Side-chain swaps in a minibinder against an ester cyclase

The target is an ester cyclase from Actinomycetes, or possibly one domain of it: MIHQEHHMNKPIGRRAVVGGALASGTLALASAIPATAATGYSPKHIVKAFYESYHLRDLQTSWNRYIHADAVMHVPGFDRQSWLEMDSKIVAAFDDLAITVLDQLTEGDKVATRWVLGGHHTAHFLDIPPSGRYASFTATTVDRVKDHRIIDHWSDADFTAFLQQLAA

The starting binder has 75 residues: ILRFILRKLRELRDSGKVTDEDDRELVEEVYDKLDRFQRAADRLGVEPDDVARDEDGISVNDLVDIFARLRIAYN

Folding the sequences together gives this model.
């Protein structure tokens, strides 16, 4: 346990990074109704549509619609693809997973969003057997929008508390 | 939860599945830091504080998120 003398600790997750390790996601109807048609093209509406798209349970479509190809996840250890993979695992383990946007503030091309993610735990997630419990957590994200897609993502969320609910 | 995660990190280390050298070192470091948090909490008779930070500025929440990434990457 204490024999780790390696100085390769640079990969240790940066604090801001892992606060939203399961990467905030949101609802998109990218293939059915362009979010911009119903809600306008503002950064705030793009970001809200993204997070709300999670209930459609097809995050590849959500990423294609709302996440810029060059997006940077300001989360060490995560990039655009691994964020999609992590959140797809959440969707698979919670039958009714949804993100509800609680509040938003906009300054220029950046959007601060407060949201809650929740659902019933019905399959294995990170080796935690299905508990059948409802679990949820709140998060605050900052997302920068370019070309009607999220191109920078910052997140603070208490993922530890979420996992504790599943194991309780 | 941290004891569960510590056990899963040991299993991951011992599995041989973590083929990337940097990720092997990361597994060891995350384990060591989480273990220190758990041992300190045990000595004080409290639960680990999820937002407390060590000397390097790393919190329990940070480490748990890194664990989740590693677990997904190496099943």

The site on the target combines greasy side chains, including F78, M86, L126, F159 and L163, with polar ones such as D127, D158 and T160. Binder helix 3 runs across much of it. The binder's N-terminal I1 meets target L163 and Q164, and its helix 1 lies against the target loop holding D127 and I128. All structures and effects on binding described here come from computation, not experiment. Each variant is built on the best design so far, the current lead, and compared with it.

D62T+R71M improves predicted binding. Both swaps are in helix 3. T62 grazes target P76, where D62 had no steady contact. M71 keeps the arginine's packing against target L126 and D127 but gives up its salt bridge to D127. The binder shifts, and its K8 takes over that bridge while its N75 gains a hydrogen bond to the same aspartate. Neither swap can be credited alone, and both enter the current lead.

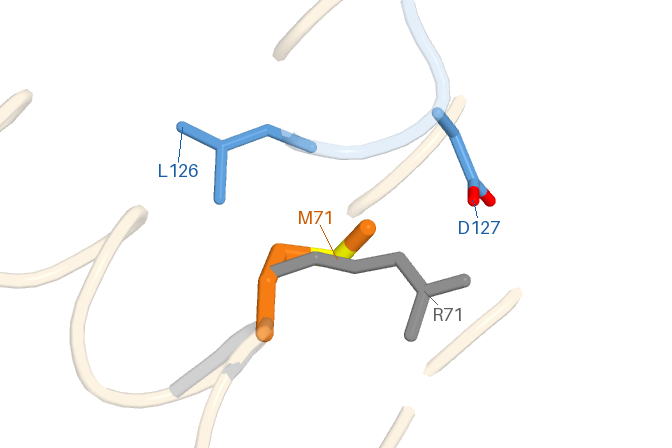
R71M beside target L126 and D127, with the old side chain gray, the new one orange and target residues blue. Here and below, any dashes link polar atoms that lie close in one sampled model; the text goes by what most predictions agree on, which may be fewer bonds.

A68Y, in helix 3, comes out behind in the prediction. The alanine nestles against target M86, L126 and F159. Tyrosine also reaches target I90 and F125 and hydrogen-bonds to the M86 backbone, but the binder moves, parting its I72 from target L126 and its N75 from target D127. The ring seems to gain contacts at its neighbors' expense.

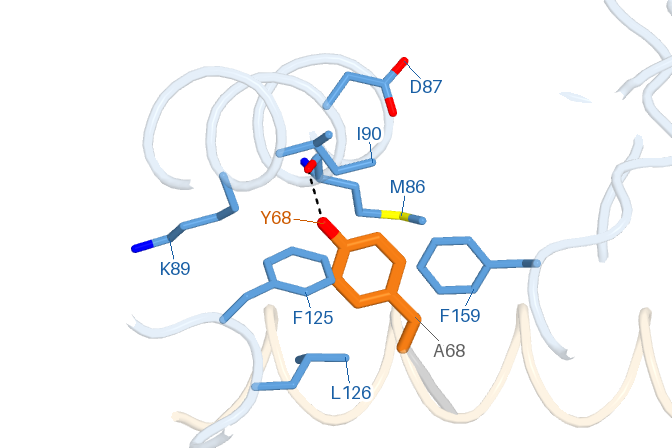
A68Y among target M86, I90, F125, L126 and F159, with the old binder laid onto the new pose.

A68W+N75H is expected to be a much weaker binder. It cannot be placed reliably on the target, so its contacts are unknown. Tryptophan may overfill the alanine's space, and histidine may disrupt the C-terminal hydrogen bond to target D127.

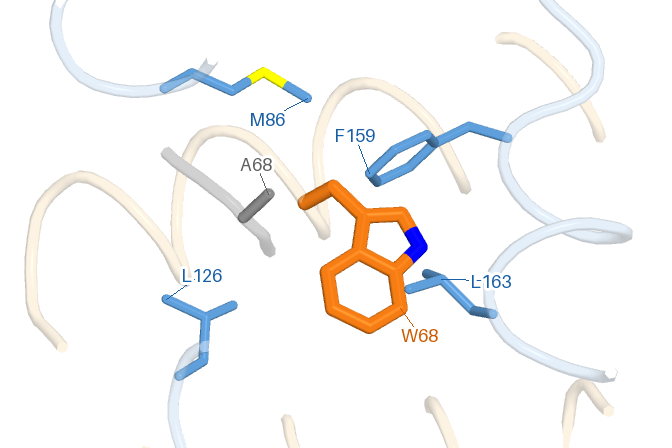
A68W with target M86, L126, F159 and L163.

With I1H+I5Y, predicted binding is reduced. In a shifted pose, Y5 in helix 1 rests against target L163, which I5 only brushed, while H1 keeps target Q164 but loses L163. The new contact may not make up for the old one, though the two swaps are not separated.

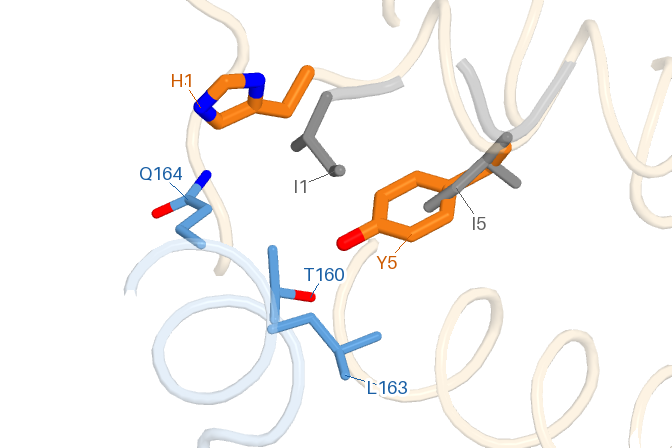
I1H+I5Y near target T160, L163 and Q164, with the old binder laid onto the new pose.

F67I is expected to hurt badly. The helix 3 phenylalanine makes only glancing contact with target L126, yet the variant has no dependable pose. The contacts do not explain this; perhaps the ring supports the binder's own fold.

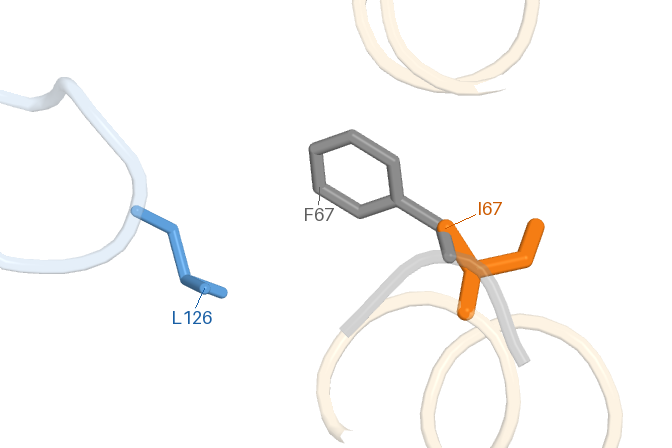
F67I next to target L126.

R69M leaves predicted binding essentially unchanged. Methionine lies against target G77 and F78 as the helix 3 arginine does, without the hydrogen bond to the G77 backbone. The binder also shifts, and its I72 leaves target L126. Packing by a long side chain may matter more here than charge. The current lead keeps R69.

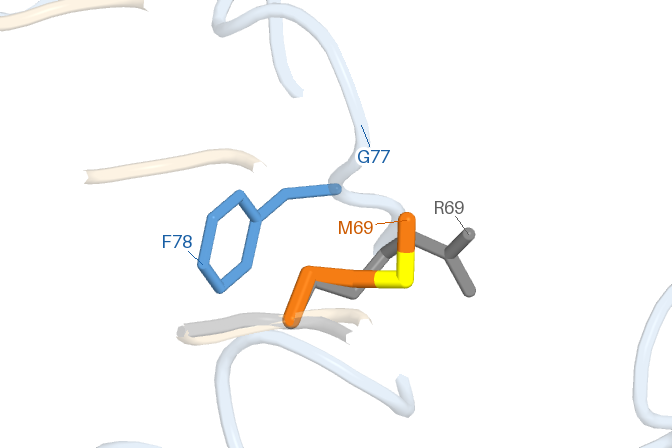
R69M by target G77 and F78, with the old binder laid onto the new pose.

K8A+N61F comes out far behind in the prediction. It removes the salt bridge from helix 1 to target D127, along with the helix 3 asparagine that hydrogen-bonds to target D158 and T160. No trustworthy complex emerges. Neither new side chain can make such polar bonds, so either loss could be responsible.

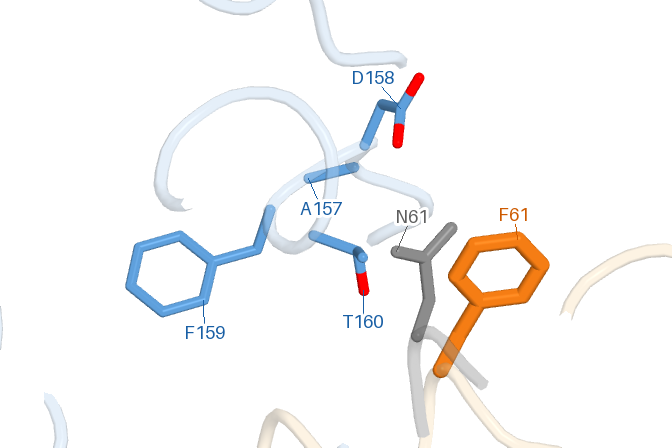
N61F alongside target A157, D158, F159 and T160.

V51N makes predicted binding much stronger and joins the current lead. In the loop before helix 3, valine has no steady target contact, and asparagine just skims target D158. So light a touch does not explain the gain, although a polar residue may suit the loop's shape or exposure better.

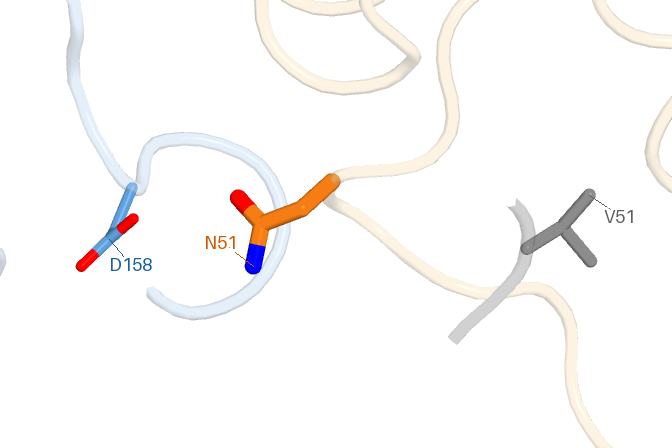
V51N near target D158, with the old binder laid onto the new pose.

For I1L+A68F, predicted binding is sharply reduced. The original residues contact target L163 and Q164, and target M86, L126 and F159, respectively, but the variant's placement is uncertain. Leucine may contribute, yet every aromatic tried at binder position 68 has accompanied a loss, which suggests too little room.

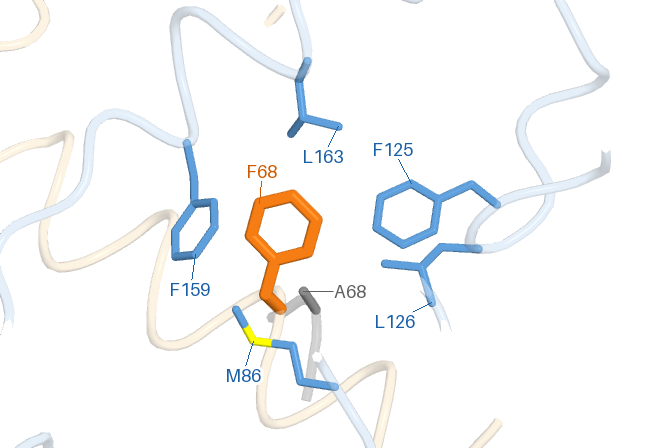
A68F among target M86, F125, L126, F159 and L163.

K8Y is expected to bind far more weakly. Tyrosine offers target D127 a hydrogen bond in place of lysine's salt bridge and packing, and binder F4 loses contact with target I128. A neutral donor appears to be a poor substitute for a positive charge facing this aspartate.

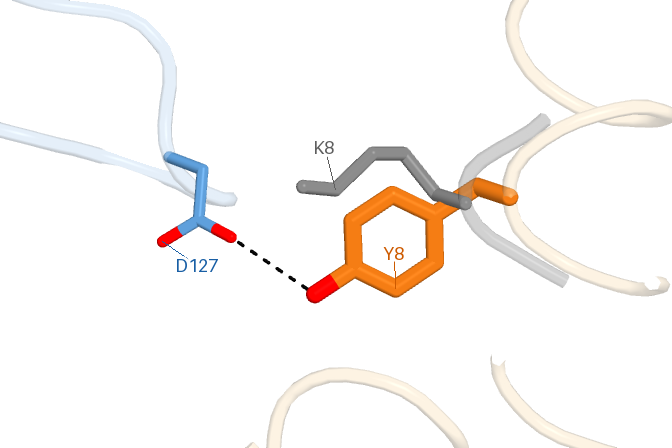
K8Y opposite target D127.

I1Q weakens predicted binding. Isoleucine sits against target L163 and Q164, whereas glutamine, in a shifted pose, hardly reaches Q164. As with histidine here, the likely cost is the hydrophobic contact with L163.

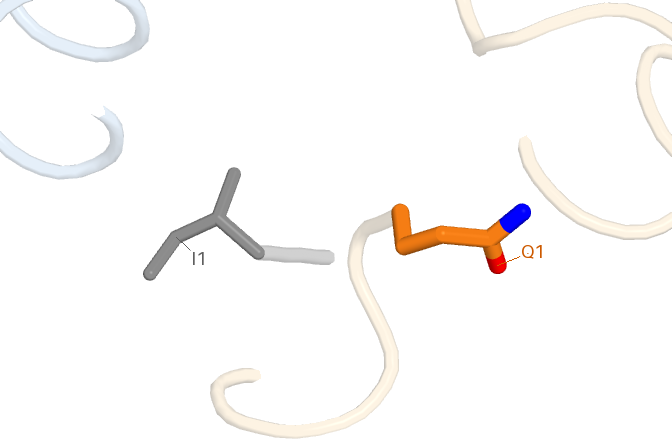
I1Q, with the old binder laid onto the new pose and no target residue close enough to draw.

With D50Q, predicted binding stays about level. This loop residue keeps its contact with target T160 and adds both packing and a backbone hydrogen bond at target A161. Extra contacts need not bring a net gain, possibly because water satisfies these polar groups just as well. D50 stays.

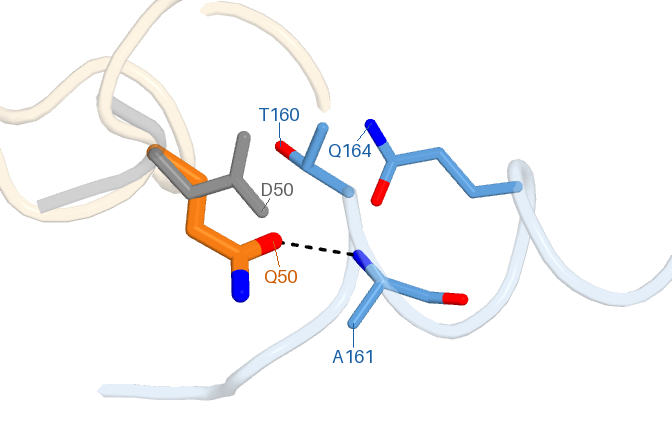
D50Q with target T160, A161 and Q164.

I66F+F67D falls far behind in the prediction. In the current lead, these helix 3 residues lean on target P76 and graze target L126, respectively; the variant finds no convincing position on the target. Given F67I, losing the ring at binder position 67 is a plausible cause, but I66F may add to it.

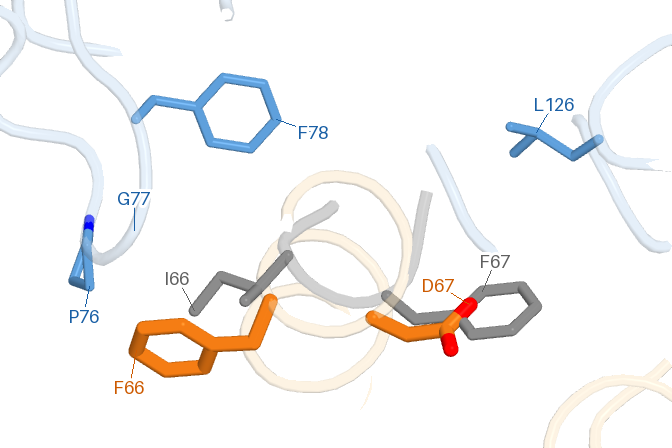
I66F+F67D near target P76, G77, F78 and L126.

F4L has little effect on predicted binding. Leucine gives up the helix 1 phenylalanine's contacts with target D127 and I128, and binder K8 and M71 stop packing against D127, though the salt bridge survives. That packing apparently contributes little. The swap is not carried forward.

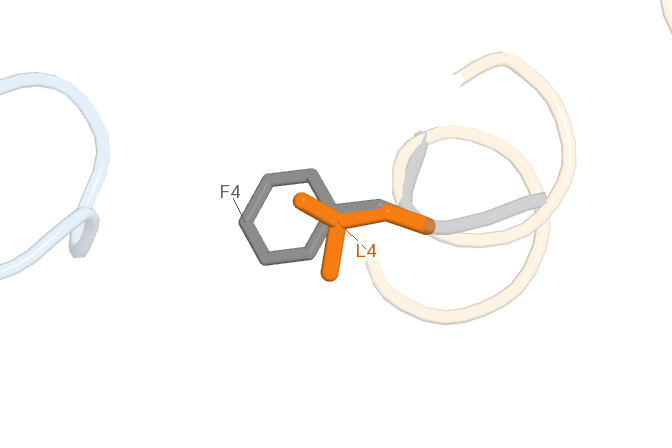
F4L, with the old binder laid onto the new pose and no target residue near enough to show.

D65M is expected to help greatly. The helix 3 aspartate only brushes target F78, M86 and F159, while methionine settles against F159, and binder R69 loses its packing against target G77. Burying a charge among greasy residues is costly, so a flexible hydrophobic chain probably suits this patch much better. M65 joins the current lead.

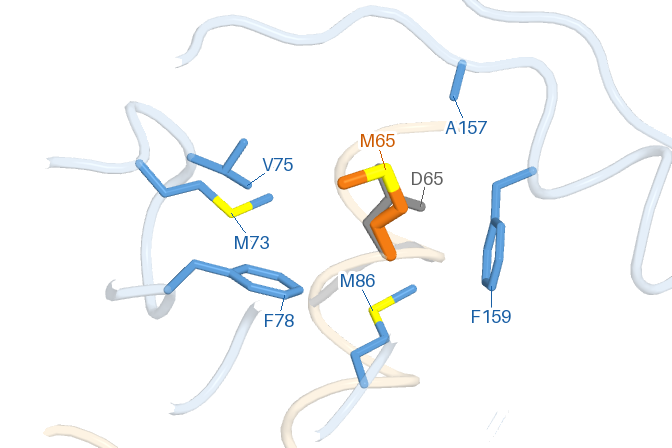
D65M among target M73, V75, F78, M86, A157 and F159.

V60L+M71S reduces predicted binding. In helix 3, L60 skims target T160 just as valine does. S71 loses methionine's contact with target D127 and scarcely reaches L126, and binder N75 loses its hydrogen bond to D127. The contacts point toward the short serine, although no variant isolates it.

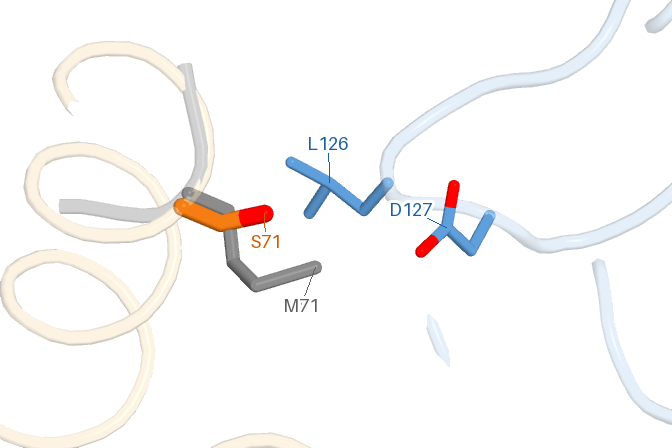
M71S beside target L126 and D127.

The best design overall carries V51N+D62T+D65M+R71M and is predicted to bind far more strongly than the start: ILRFILRKLRELRDSGKVTDEDDRELVEEVYDKLDRFQRAADRLGVEPDDNARDEDGISVNTLVMIFARLMIAYN

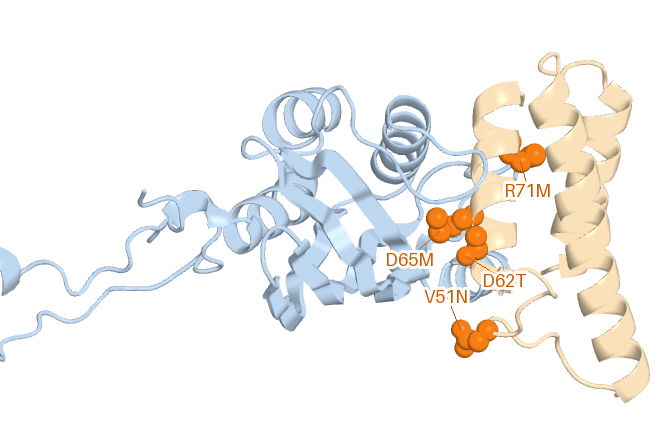
The final complex, with the target pale blue, the binder pale orange and side chains that differ from the start as orange spheres.

The predictions favor a binder whose helix 3 covers the target's hydrophobic patch with side chains of fitting size. That means methionine rather than aspartate at binder position 65 against target F159, a small alanine at 68, and probably a long chain at 71 against target L126. Binder V64, I66 and I72 fill out this face in the confidently modelled final complex, and I1 supplies a hydrophobic partner for target L163.

Around that core, they favor a positive K8 on the binder facing target D127, and asparagine over valine at loop position 51. Binder N61, bonding to the target backbone at A157, F159 and T160, and binder N75, bonding to target D127, look worth keeping, though neither is tested alone. Binder positions 4, 50 and 69 tolerate the swaps tried. The predictions argue against aromatic rings at 68, polar residues at 1, losing the charge at 8, and replacing F67, however little of the target it touches.